# Variants of a minibinder against a DUF3052 domain-containing protein

The target was a DUF3052 domain-containing protein from Cyclobacteriaceae.

Target sequence: MDPLLKKLNFKPDMKIRVWNAPTELTPLIQSWQEAGLLAVEGEIPTFMIAFVTCKEEVERVFPEIHQQSPEDELIWLAYPKGSSKKYKASINRDHGWGMLGNLNYEPVRQIAIDEDWSALRFRKTRYIKTMTRKFSAKNQ

Starting binder sequence: SIKFKSEEEEQQYFFLMLKDMFRYYGVDPRSPLFDFFLEAHEKSGLTAEELLAKAEPIVAAVGEALRQ

Computed backbone of the complex, before any changes:
Amino acid sequence: MDPLLKKLNFKPDMKIRVWNAPTELTPLIQSWQEAGLLAVEGEIPTFMIAFVTCKEEVERVFPEIHQQSPEDELIWLAYPKGSSKKYKASINRDHGWGMLGNLNYEPVRQIAIDEDWSALRFRKTRYIKTMTRKFSAKNQ
Amino acid sequence: SIKFKSEEEEQQYFFLMLKDMFRYYGVDPRSPLFDFFLEAHEKSGLTAEELLAKAEPIVAAVGEALRQ
Repeated sequence: MDPLLKKLNFKPDMKIRVWNAPTELTPLIQSWQEAGLLAVEGEIPTFMIAFVTCKEEVERVFPEIHQQSPEDELIWLAYPKGSSKKYKASINRDHGWGMLGNLNYEPVRQIAIDEDWSALRFRKTRYIKTMTRKFSAKNQ
Repeated sequence: SIKFKSEEEEQQYFFLMLKDMFRYYGVDPRSPLFDFFLEAHEKSGLTAEELLAKAEPIVAAVGEALRQ
């Protein structure tokens, strides 16, 4: 299995949909297609990844992702690292995700894709187990 | 100590707890220090609880310095 998919918690029974992949990742996406991993017409994806650089791009793609996510699907939003020489972003780990927050998604994990891209996993808050949150603002 | 059902659940716990800790002490979670602790968790073999315990005094000290 592709090492990136392992980092993203991909499982063999999942089907992938990709939005806005940068051109340099075309060979990787093609390898996923050749392996039969991409969702085809009529299939509902269970693993979604979208590449975004600004709030407006988030707002264009996320409604479609949300519509296809009735349960606890794996949702990744990739954005350029601050250190990237190739890409400029007006969003980062903590800024640009207001639409997702309004739809009750919260970022729950971050991984590095490569030198230019980070990915955040977003999950519906109802699936996030409440644990002891020692540092919660509510407890202060 | 907390037992997790999977490595993925522990990573989620660590991420959320670290984010709350930074905010609690007034340290911007966009700081490179946040990324340092994420990487340390992946590399060190320490549990989420062990690494959070080590991170807390550092984050608290940074927060105090920012208030001065």

All structures and outcomes here were predicted by computation and judged at the binding interface, not measured.

## Step 1: p.Glu9Asp

Applied to the starting binder, p.Glu9Asp yielded about the same predicted binding. Glu9, on the binder's first helix, had formed a salt bridge with target Arg123, whereas the shorter aspartate only grazed Arg123 and Met131. Binder Tyr24 also picked up a contact with target Lys138. The salt bridge seemed dispensable, and the starting design remained the parent.

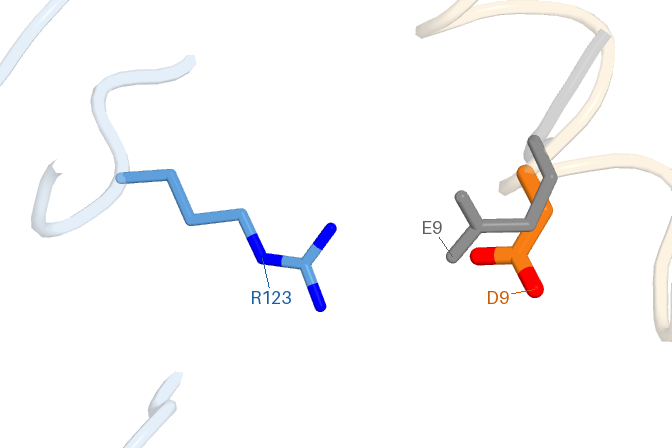
Close-up of p.Glu9Asp, with the old side chain in gray, the new one in orange and target Arg123 in blue. In every panel, a dashed line is a polar contact in that particular model; a bond that most other predictions lack is treated as absent in the text.

## Step 2: p.Tyr24Ile/p.Phe34Tyr

The p.Tyr24Ile/p.Phe34Tyr variant was expected to bind about as tightly as the parent. Binder residue 24, in helix 1, still rested on target Phe135, and residue 34, in helix 2, still lay against target Arg93, although binder Phe15 lost touch with that arginine. Both replacements apparently offered enough nonpolar surface to do the same jobs. Neither was kept.

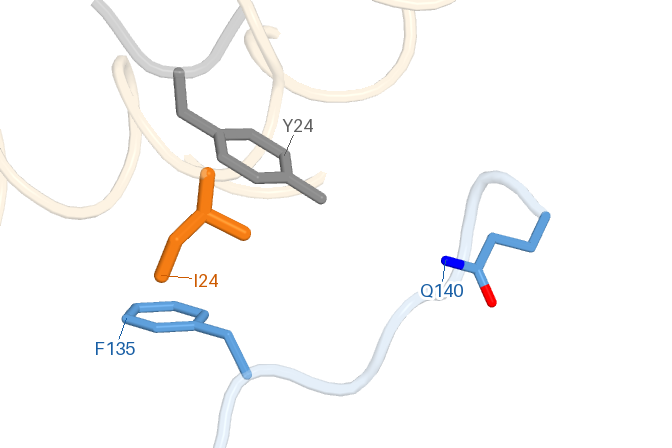
The p.Tyr24Ile change beside target Phe135 and Gln140.

## Step 3: p.Glu9Asp/p.Leu16Val

The predicted interface for p.Glu9Asp/p.Leu16Val was worse than the parent's, and the pair was dropped. The variant could not be placed reliably on the target. In the parent, Leu16 of helix 1 had brushed target Pro107, Val108 and Ile128. Since p.Glu9Asp alone had been neutral, suspicion fell on the valine, alone or in combination: it has less reach than leucine and suits a helix less well.

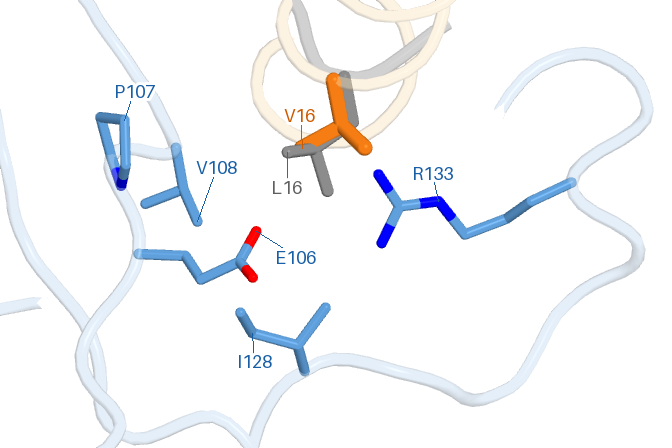
The p.Leu16Val change near target Pro107, Val108, Ile128 and Arg133.

## Step 4: p.Gln11Met/p.Glu42Asp

For p.Gln11Met/p.Glu42Asp, the computed binding outlook was neutral. Methionine lay along target Arg109 as the glutamine had, while binder residue 42, in helix 2, traded a glancing contact with target Gln110 for one with Arg109. Binder Glu8 gained salt bridges to target Arg109 and Arg121 with no net benefit, and the parent stayed.

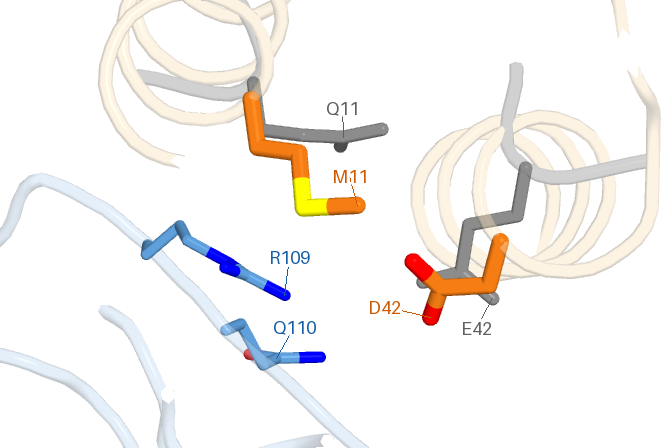
The p.Gln11Met/p.Glu42Asp changes with target Arg109 and Gln110.

## Step 5: p.Phe15Leu

Introducing p.Phe15Leu yielded a binder predicted to be far looser, and it was not retained. Phe15 had projected from helix 1 into a site formed by target Arg93, Pro107, Val108, Arg109, Gln110 and Leu120. With leucine there, no dependable binding arrangement emerged. Being hydrophobic was evidently not enough, and the site probably needed the broad, flat ring.

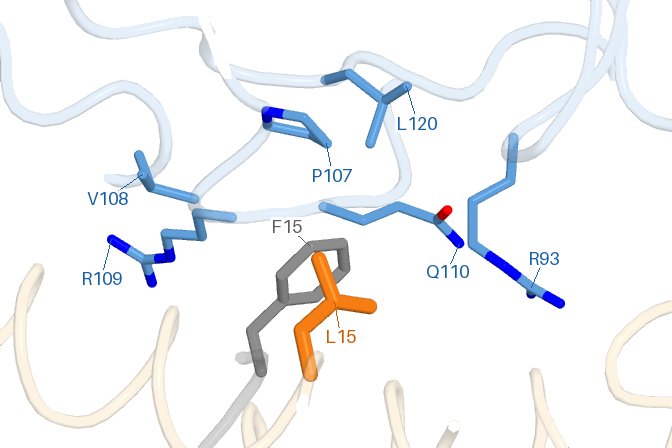
The p.Phe15Leu change among target Arg93, Pro107 to Gln110, and Leu120.

## Step 6: p.Glu8His/p.Leu38Lys

Compared with the parent, p.Glu8His/p.Leu38Lys was expected to bind far more weakly. Binder Glu8 had touched target Asn9 and paired with Lys11, while Leu38 of helix 2 had leaned on target Gln110. The variant's placement was uncertain. Removing an acid and adding a base plausibly suited this basic surface poorly, but the two effects could not be separated, and both changes were discarded.

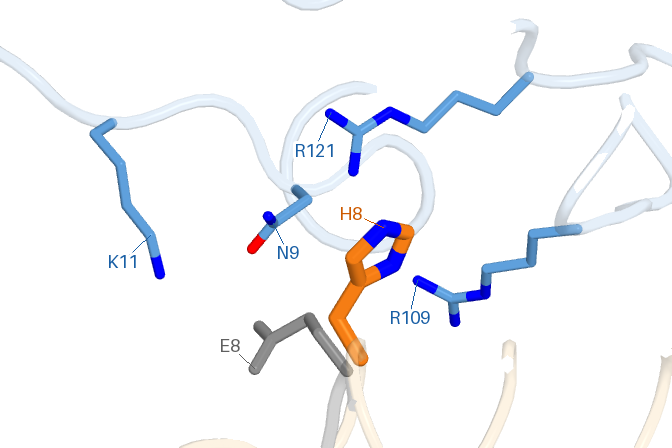
The p.Glu8His change near target Asn9, Lys11, Arg109 and Arg121, with the variant laid onto the parent's pose.

## Step 7: p.Lys5Thr/p.Ser31Trp

The modelled interface for p.Lys5Thr/p.Ser31Trp was about equal to that of the parent, which stayed in place. Threonine removed a positive charge close to target Lys129, and tryptophan, for all its bulk, only skimmed target Arg93 as serine had. Neither binder loop position seemed to contribute much, even with new contacts elsewhere, such as binder Met17 against target Arg133.

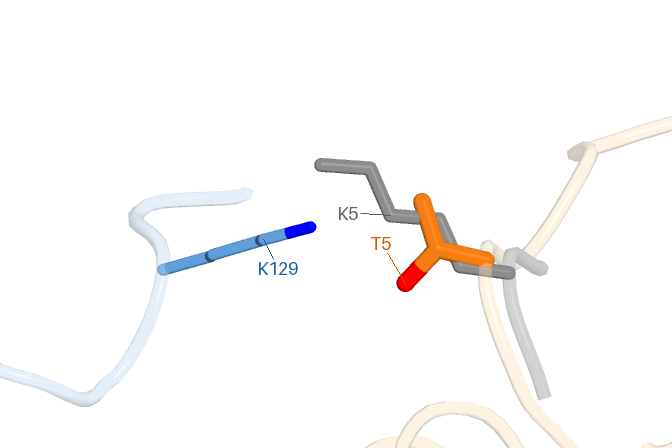
The p.Lys5Thr change next to target Lys129.

## Step 8: p.Glu9Lys/p.Tyr13Asn

The predicted binding outlook for p.Glu9Lys/p.Tyr13Asn was negative, and neither change was kept. There was no trustworthy complex to inspect. Lysine may have turned the attraction to target Arg123 into repulsion. Binder Tyr13 had made only slight contact with target Met131 and Thr132, but asparagine is a poor helix former, so either change could have been responsible.

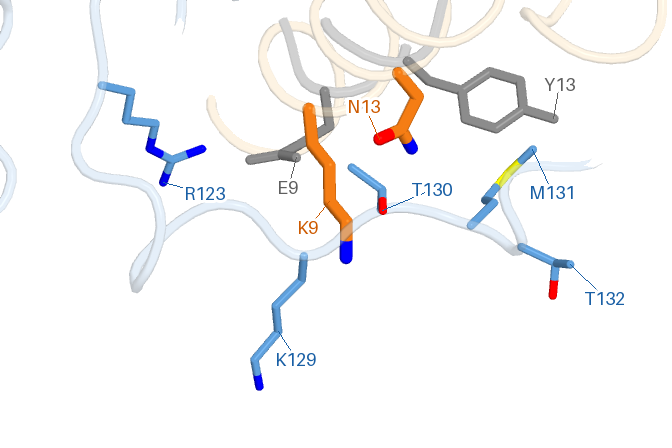
The p.Glu9Lys/p.Tyr13Asn changes with target Arg123 and Lys129 to Thr132.

## Step 9: p.Arg30Asn

On its own, p.Arg30Asn yielded a binder predicted to be far tighter. Arg30, in the loop after helix 1, had lain against target Asn92 and Asp94. Asparagine kept the Asn92 contact and added a hydrogen bond to the backbone of target Arg93. A short, neutral amide probably fitted this target loop better than a long cation so near another arginine. Farther off, binder Met17 gained contact with target Arg133, and binder Tyr24 with target Lys138. This variant became the parent.

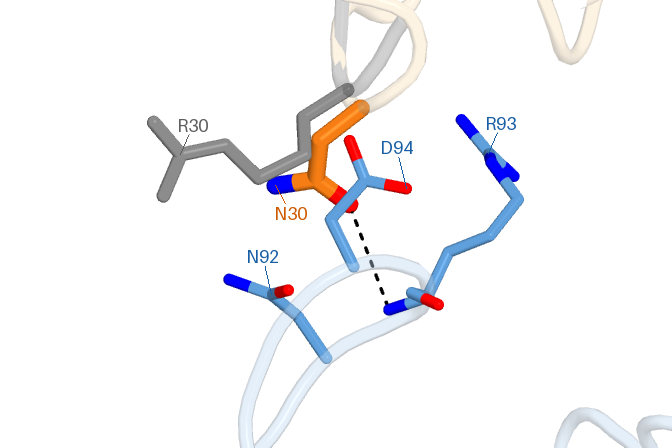
The p.Arg30Asn change against target Asn92, Arg93 and Asp94.

## Step 10: p.Gln11Arg/p.Phe15Trp

The p.Gln11Arg/p.Phe15Trp variant was expected to bind far more weakly than the new parent and was set aside. Binder Arg11 still touched target Arg109, but now set like charges together. Tryptophan occupied the phenylalanine's site, while binder Asn30 lost its hydrogen bond to target Arg93 and the salt bridges rearranged. Repulsion, an oversized ring nudging the binder, or both could account for the loss.

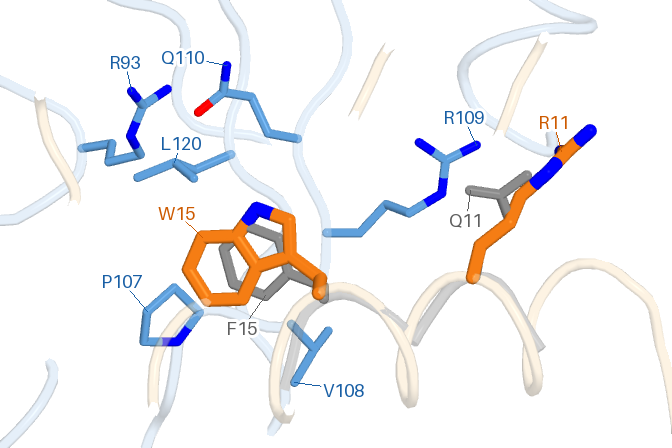
The p.Gln11Arg/p.Phe15Trp changes among target Arg93, Pro107 to Gln110, and Leu120.

## Step 11: p.Leu16Gln

The computed interface for p.Leu16Gln was worse than the parent's, so leucine stayed. In this parent Leu16 sat against target Val108, whereas glutamine made only marginal contact with that residue and its surroundings. Together with step 3, this suggested that the position needed a nonpolar side chain of sufficient reach.

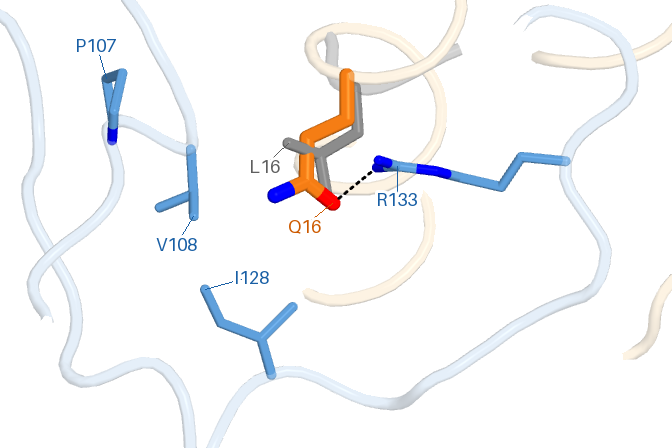
The p.Leu16Gln change near target Pro107, Val108, Ile128 and Arg133.

## Step 12: p.Phe15Met

For p.Phe15Met, the predicted binding outlook was strongly negative. Methionine still reached target Arg93, Val108 and Arg109 but gave up Pro107 and Leu120, and binder Glu8 swapped target Asn9 and Lys11 for Arg121. A slim, flexible chain apparently could not fill the site as the ring did. Phenylalanine was retained.

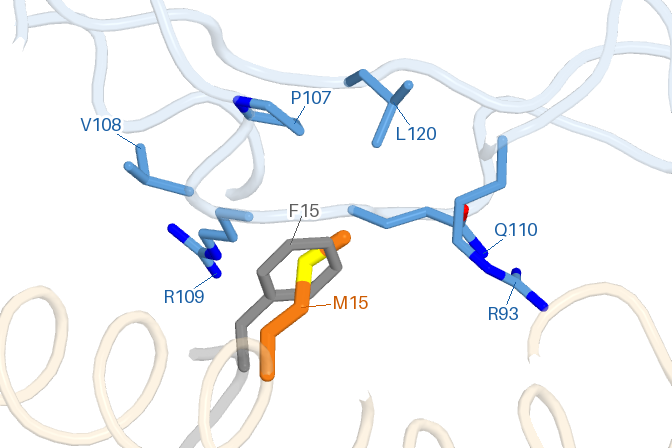
The p.Phe15Met change with target Arg93, Pro107 to Gln110, and Leu120.

## Step 13: p.Phe15Gln/p.Tyr24Ser

Applied to the parent, p.Phe15Gln/p.Tyr24Ser yielded far looser predicted binding and went no further. No reliable pose was found. The binder had lost both the ring beside target Val108 and the ring against target Phe135 and Lys138. Earlier results made position 15 the likelier cause, though the serine's share was unknown.

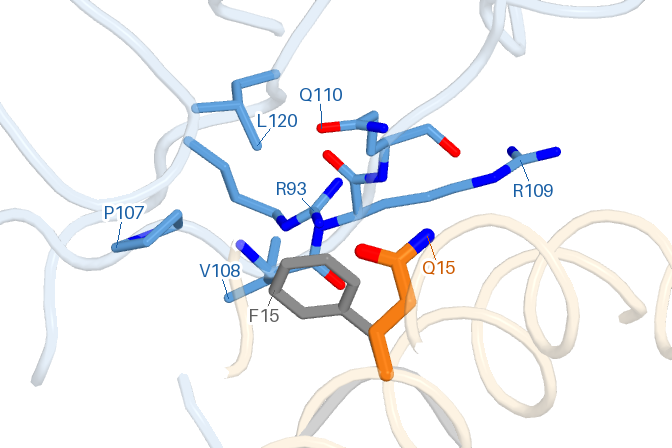
The p.Phe15Gln change among target Arg93, Pro107 to Gln110, and Leu120, with the variant laid onto the parent's pose.

## Step 14: p.Met17Ile/p.Asp20Leu

Relative to the parent, p.Met17Ile/p.Asp20Leu was expected to bind more weakly. In helix 1, residue 17 shifted from target Arg133 to Met131, Thr132 and Phe135. Binder Asp20 had formed a salt bridge with target Arg133, while leucine hardly reached Phe135, Ser136 and Asn139. Giving up both contacts to that arginine was a plausible cause, and the pair was dropped.

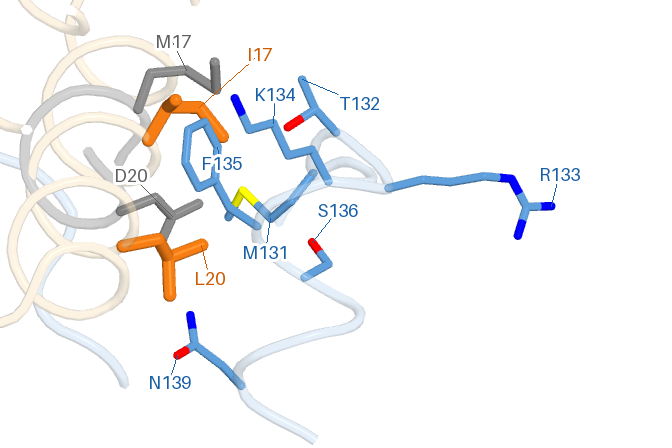
The p.Met17Ile/p.Asp20Leu changes along target Met131 to Ser136 and Asn139.

## Step 15: p.Met17Glu/p.Pro29Val

The predicted interface for p.Met17Glu/p.Pro29Val was better than the parent's. Where methionine had simply rested on target Arg133, glutamate added a salt bridge to it and hydrogen bonds to the backbone of Lys134 and Phe135. Binder Tyr13 and Leu16 also closed on Arg133, although binder Glu8 lost its pairing with target Lys11.

In the binder's loop, Val29 kept proline's main-chain hydrogen bond to target Arg93 but eased away from Asp94. A carboxylate is well suited to backbone amides beside a basic residue, which made Glu17 an attractive explanation, but it was never tested alone. Both changes were carried forward.

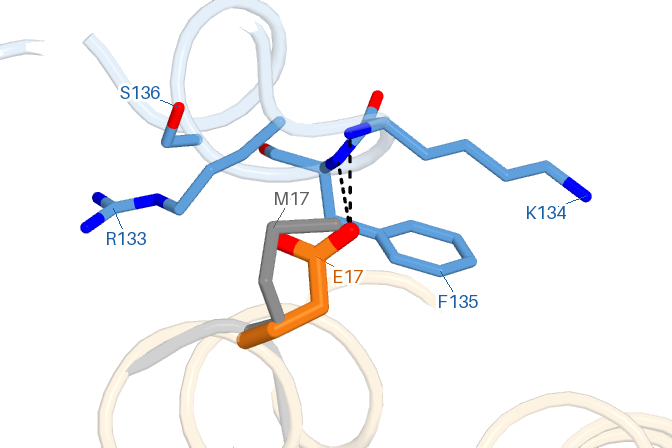
The p.Met17Glu change against target Arg133, Lys134, Phe135 and Ser136.

## Step 16: p.Gln12Glu/p.Lys19Met

The computed binding outlook for p.Gln12Glu/p.Lys19Met was positive. Binder Gln12 had touched target Val108 and hydrogen-bonded to Arg123. Glutamate, nearly identical in shape, kept the packing and formed salt bridges with both Arg121 and Arg123. Farther along helix 1, Lys19 had scarcely met target Pro107, whereas methionine settled against Arg93.

Binder Glu9 also paired with target Lys129, while some polar contacts to target Asp94 and Gln110 disappeared. Each change made the binder more negative opposite a basic surface, so either may have helped. Both passed into the next parent.

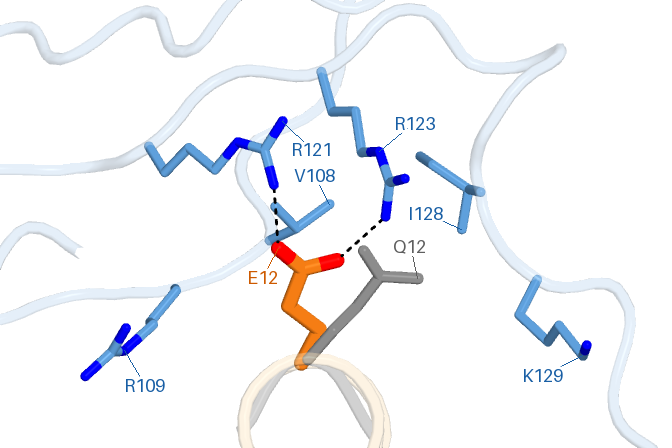
The p.Gln12Glu change with target Val108, Arg109, Arg121, Arg123 and Lys129.

## Step 17: p.Asp35Ile/p.Glu42Gln

Introducing p.Asp35Ile/p.Glu42Gln yielded a binder predicted to be far looser, and the parent stood. Asp35 of helix 2 had formed a salt bridge with target Arg93, which isoleucine could only lean on. Binder residue 42 exchanged a faint contact with target Lys7 for a hydrogen bond to the backbone of Gln110. The lost bridge was the most visible cost, although both changes removed negative charge.

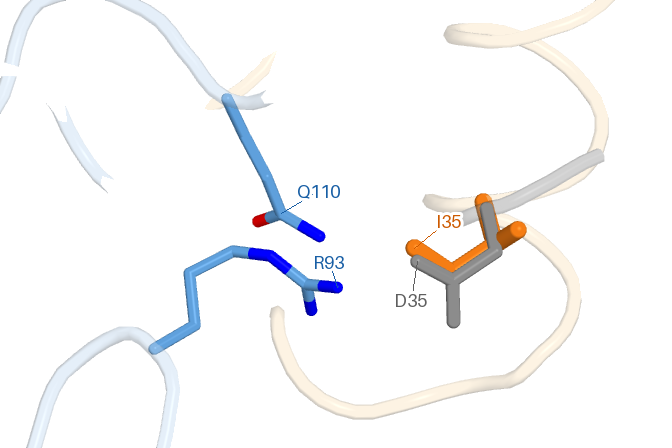
The p.Asp35Ile change beside target Arg93 and Gln110.

## Step 18: p.Met19Asp

The p.Met19Asp variant was expected to bind far more weakly than the parent and was rejected. Methionine's packing against target Arg93 was gone, and the binder took a different pose in which Asp19 paired with target Arg123. Extra acid was therefore not useful everywhere, and the original pose probably favored a longer, uncharged side chain here.

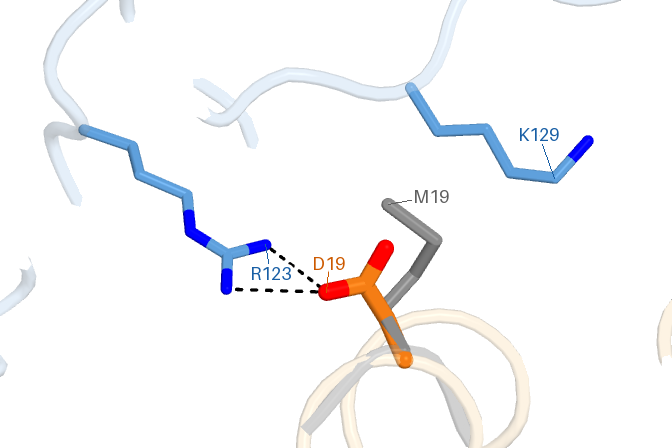
The p.Met19Asp change near target Arg123 and Lys129, with the old binder laid onto the new pose.

## Step 19: p.Glu12Trp

The modelled interface for p.Glu12Trp was far worse than the parent's, so glutamate stayed. Tryptophan lay against target Val108 and Arg123 but could not replace the salt bridges to Arg121 and Arg123. Binder Leu16 also lost its hold on Val108. Lost charge pairing and crowding by the large ring may both have contributed.

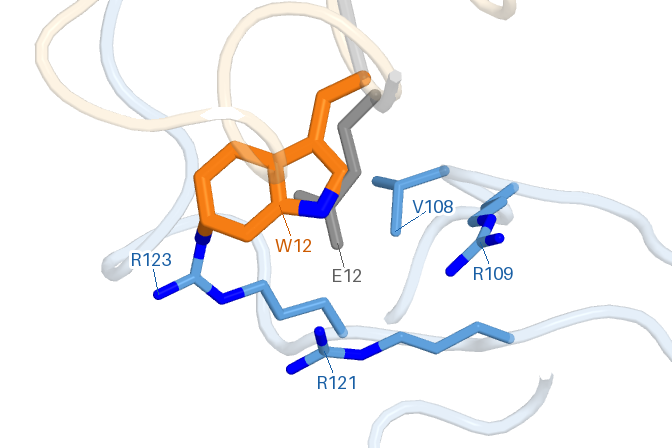
The p.Glu12Trp change among target Val108, Arg109, Arg121 and Arg123.

## The best design and what the target favored

The best design was the step 16 variant, carrying p.Gln12Glu/p.Met17Glu/p.Lys19Met/p.Pro29Val/p.Arg30Asn. It was predicted to bind far better than the start, with a confidently modelled interface.

Final binder sequence: SIKFKSEEEEQEYFFLELMDMFRYYGVDVNSPLFDFFLEAHEKSGLTAEELLAKAEPIVAAVGEALRQ

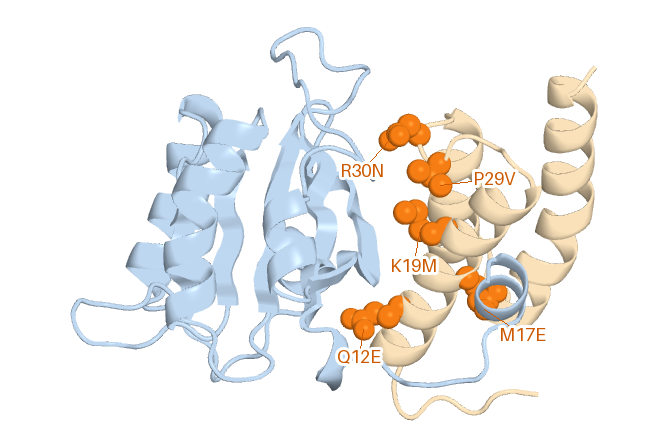
The whole final complex, with the target in pale blue, the binder in pale orange and the side chains that differ from the start as orange spheres.

The predictions favored a closely fitted hydrophobic center flanked by well-placed acids. At the center, binder Phe15 filled the site between target Arg93, Pro107 to Gln110, and Leu120, and every variant that replaced it fared far worse. Binder Leu16 and Met19 extended the packing to target Val108 and Arg93, while binder Met21, Tyr24 and Tyr25 gathered on target Phe135.

Around that center, the favored design placed binder Glu12 against target Arg121 and Arg123, Glu17 at the backbone of target Lys134 and Phe135, Asp20 against target Arg133, and Asp35 against target Arg93. Much of the evidence for these acids came from paired changes. The clearest single gain was the small amide of binder Asn30, hydrogen-bonded to the target's Asn92 to Asp94 loop.

The predictions argued against adding positive charge opposite this basic surface, exchanging those acids for hydrophobic residues, shortening Leu16 or making it polar, and putting aspartate at binder position 19. Above all, they favored keeping phenylalanine at position 15.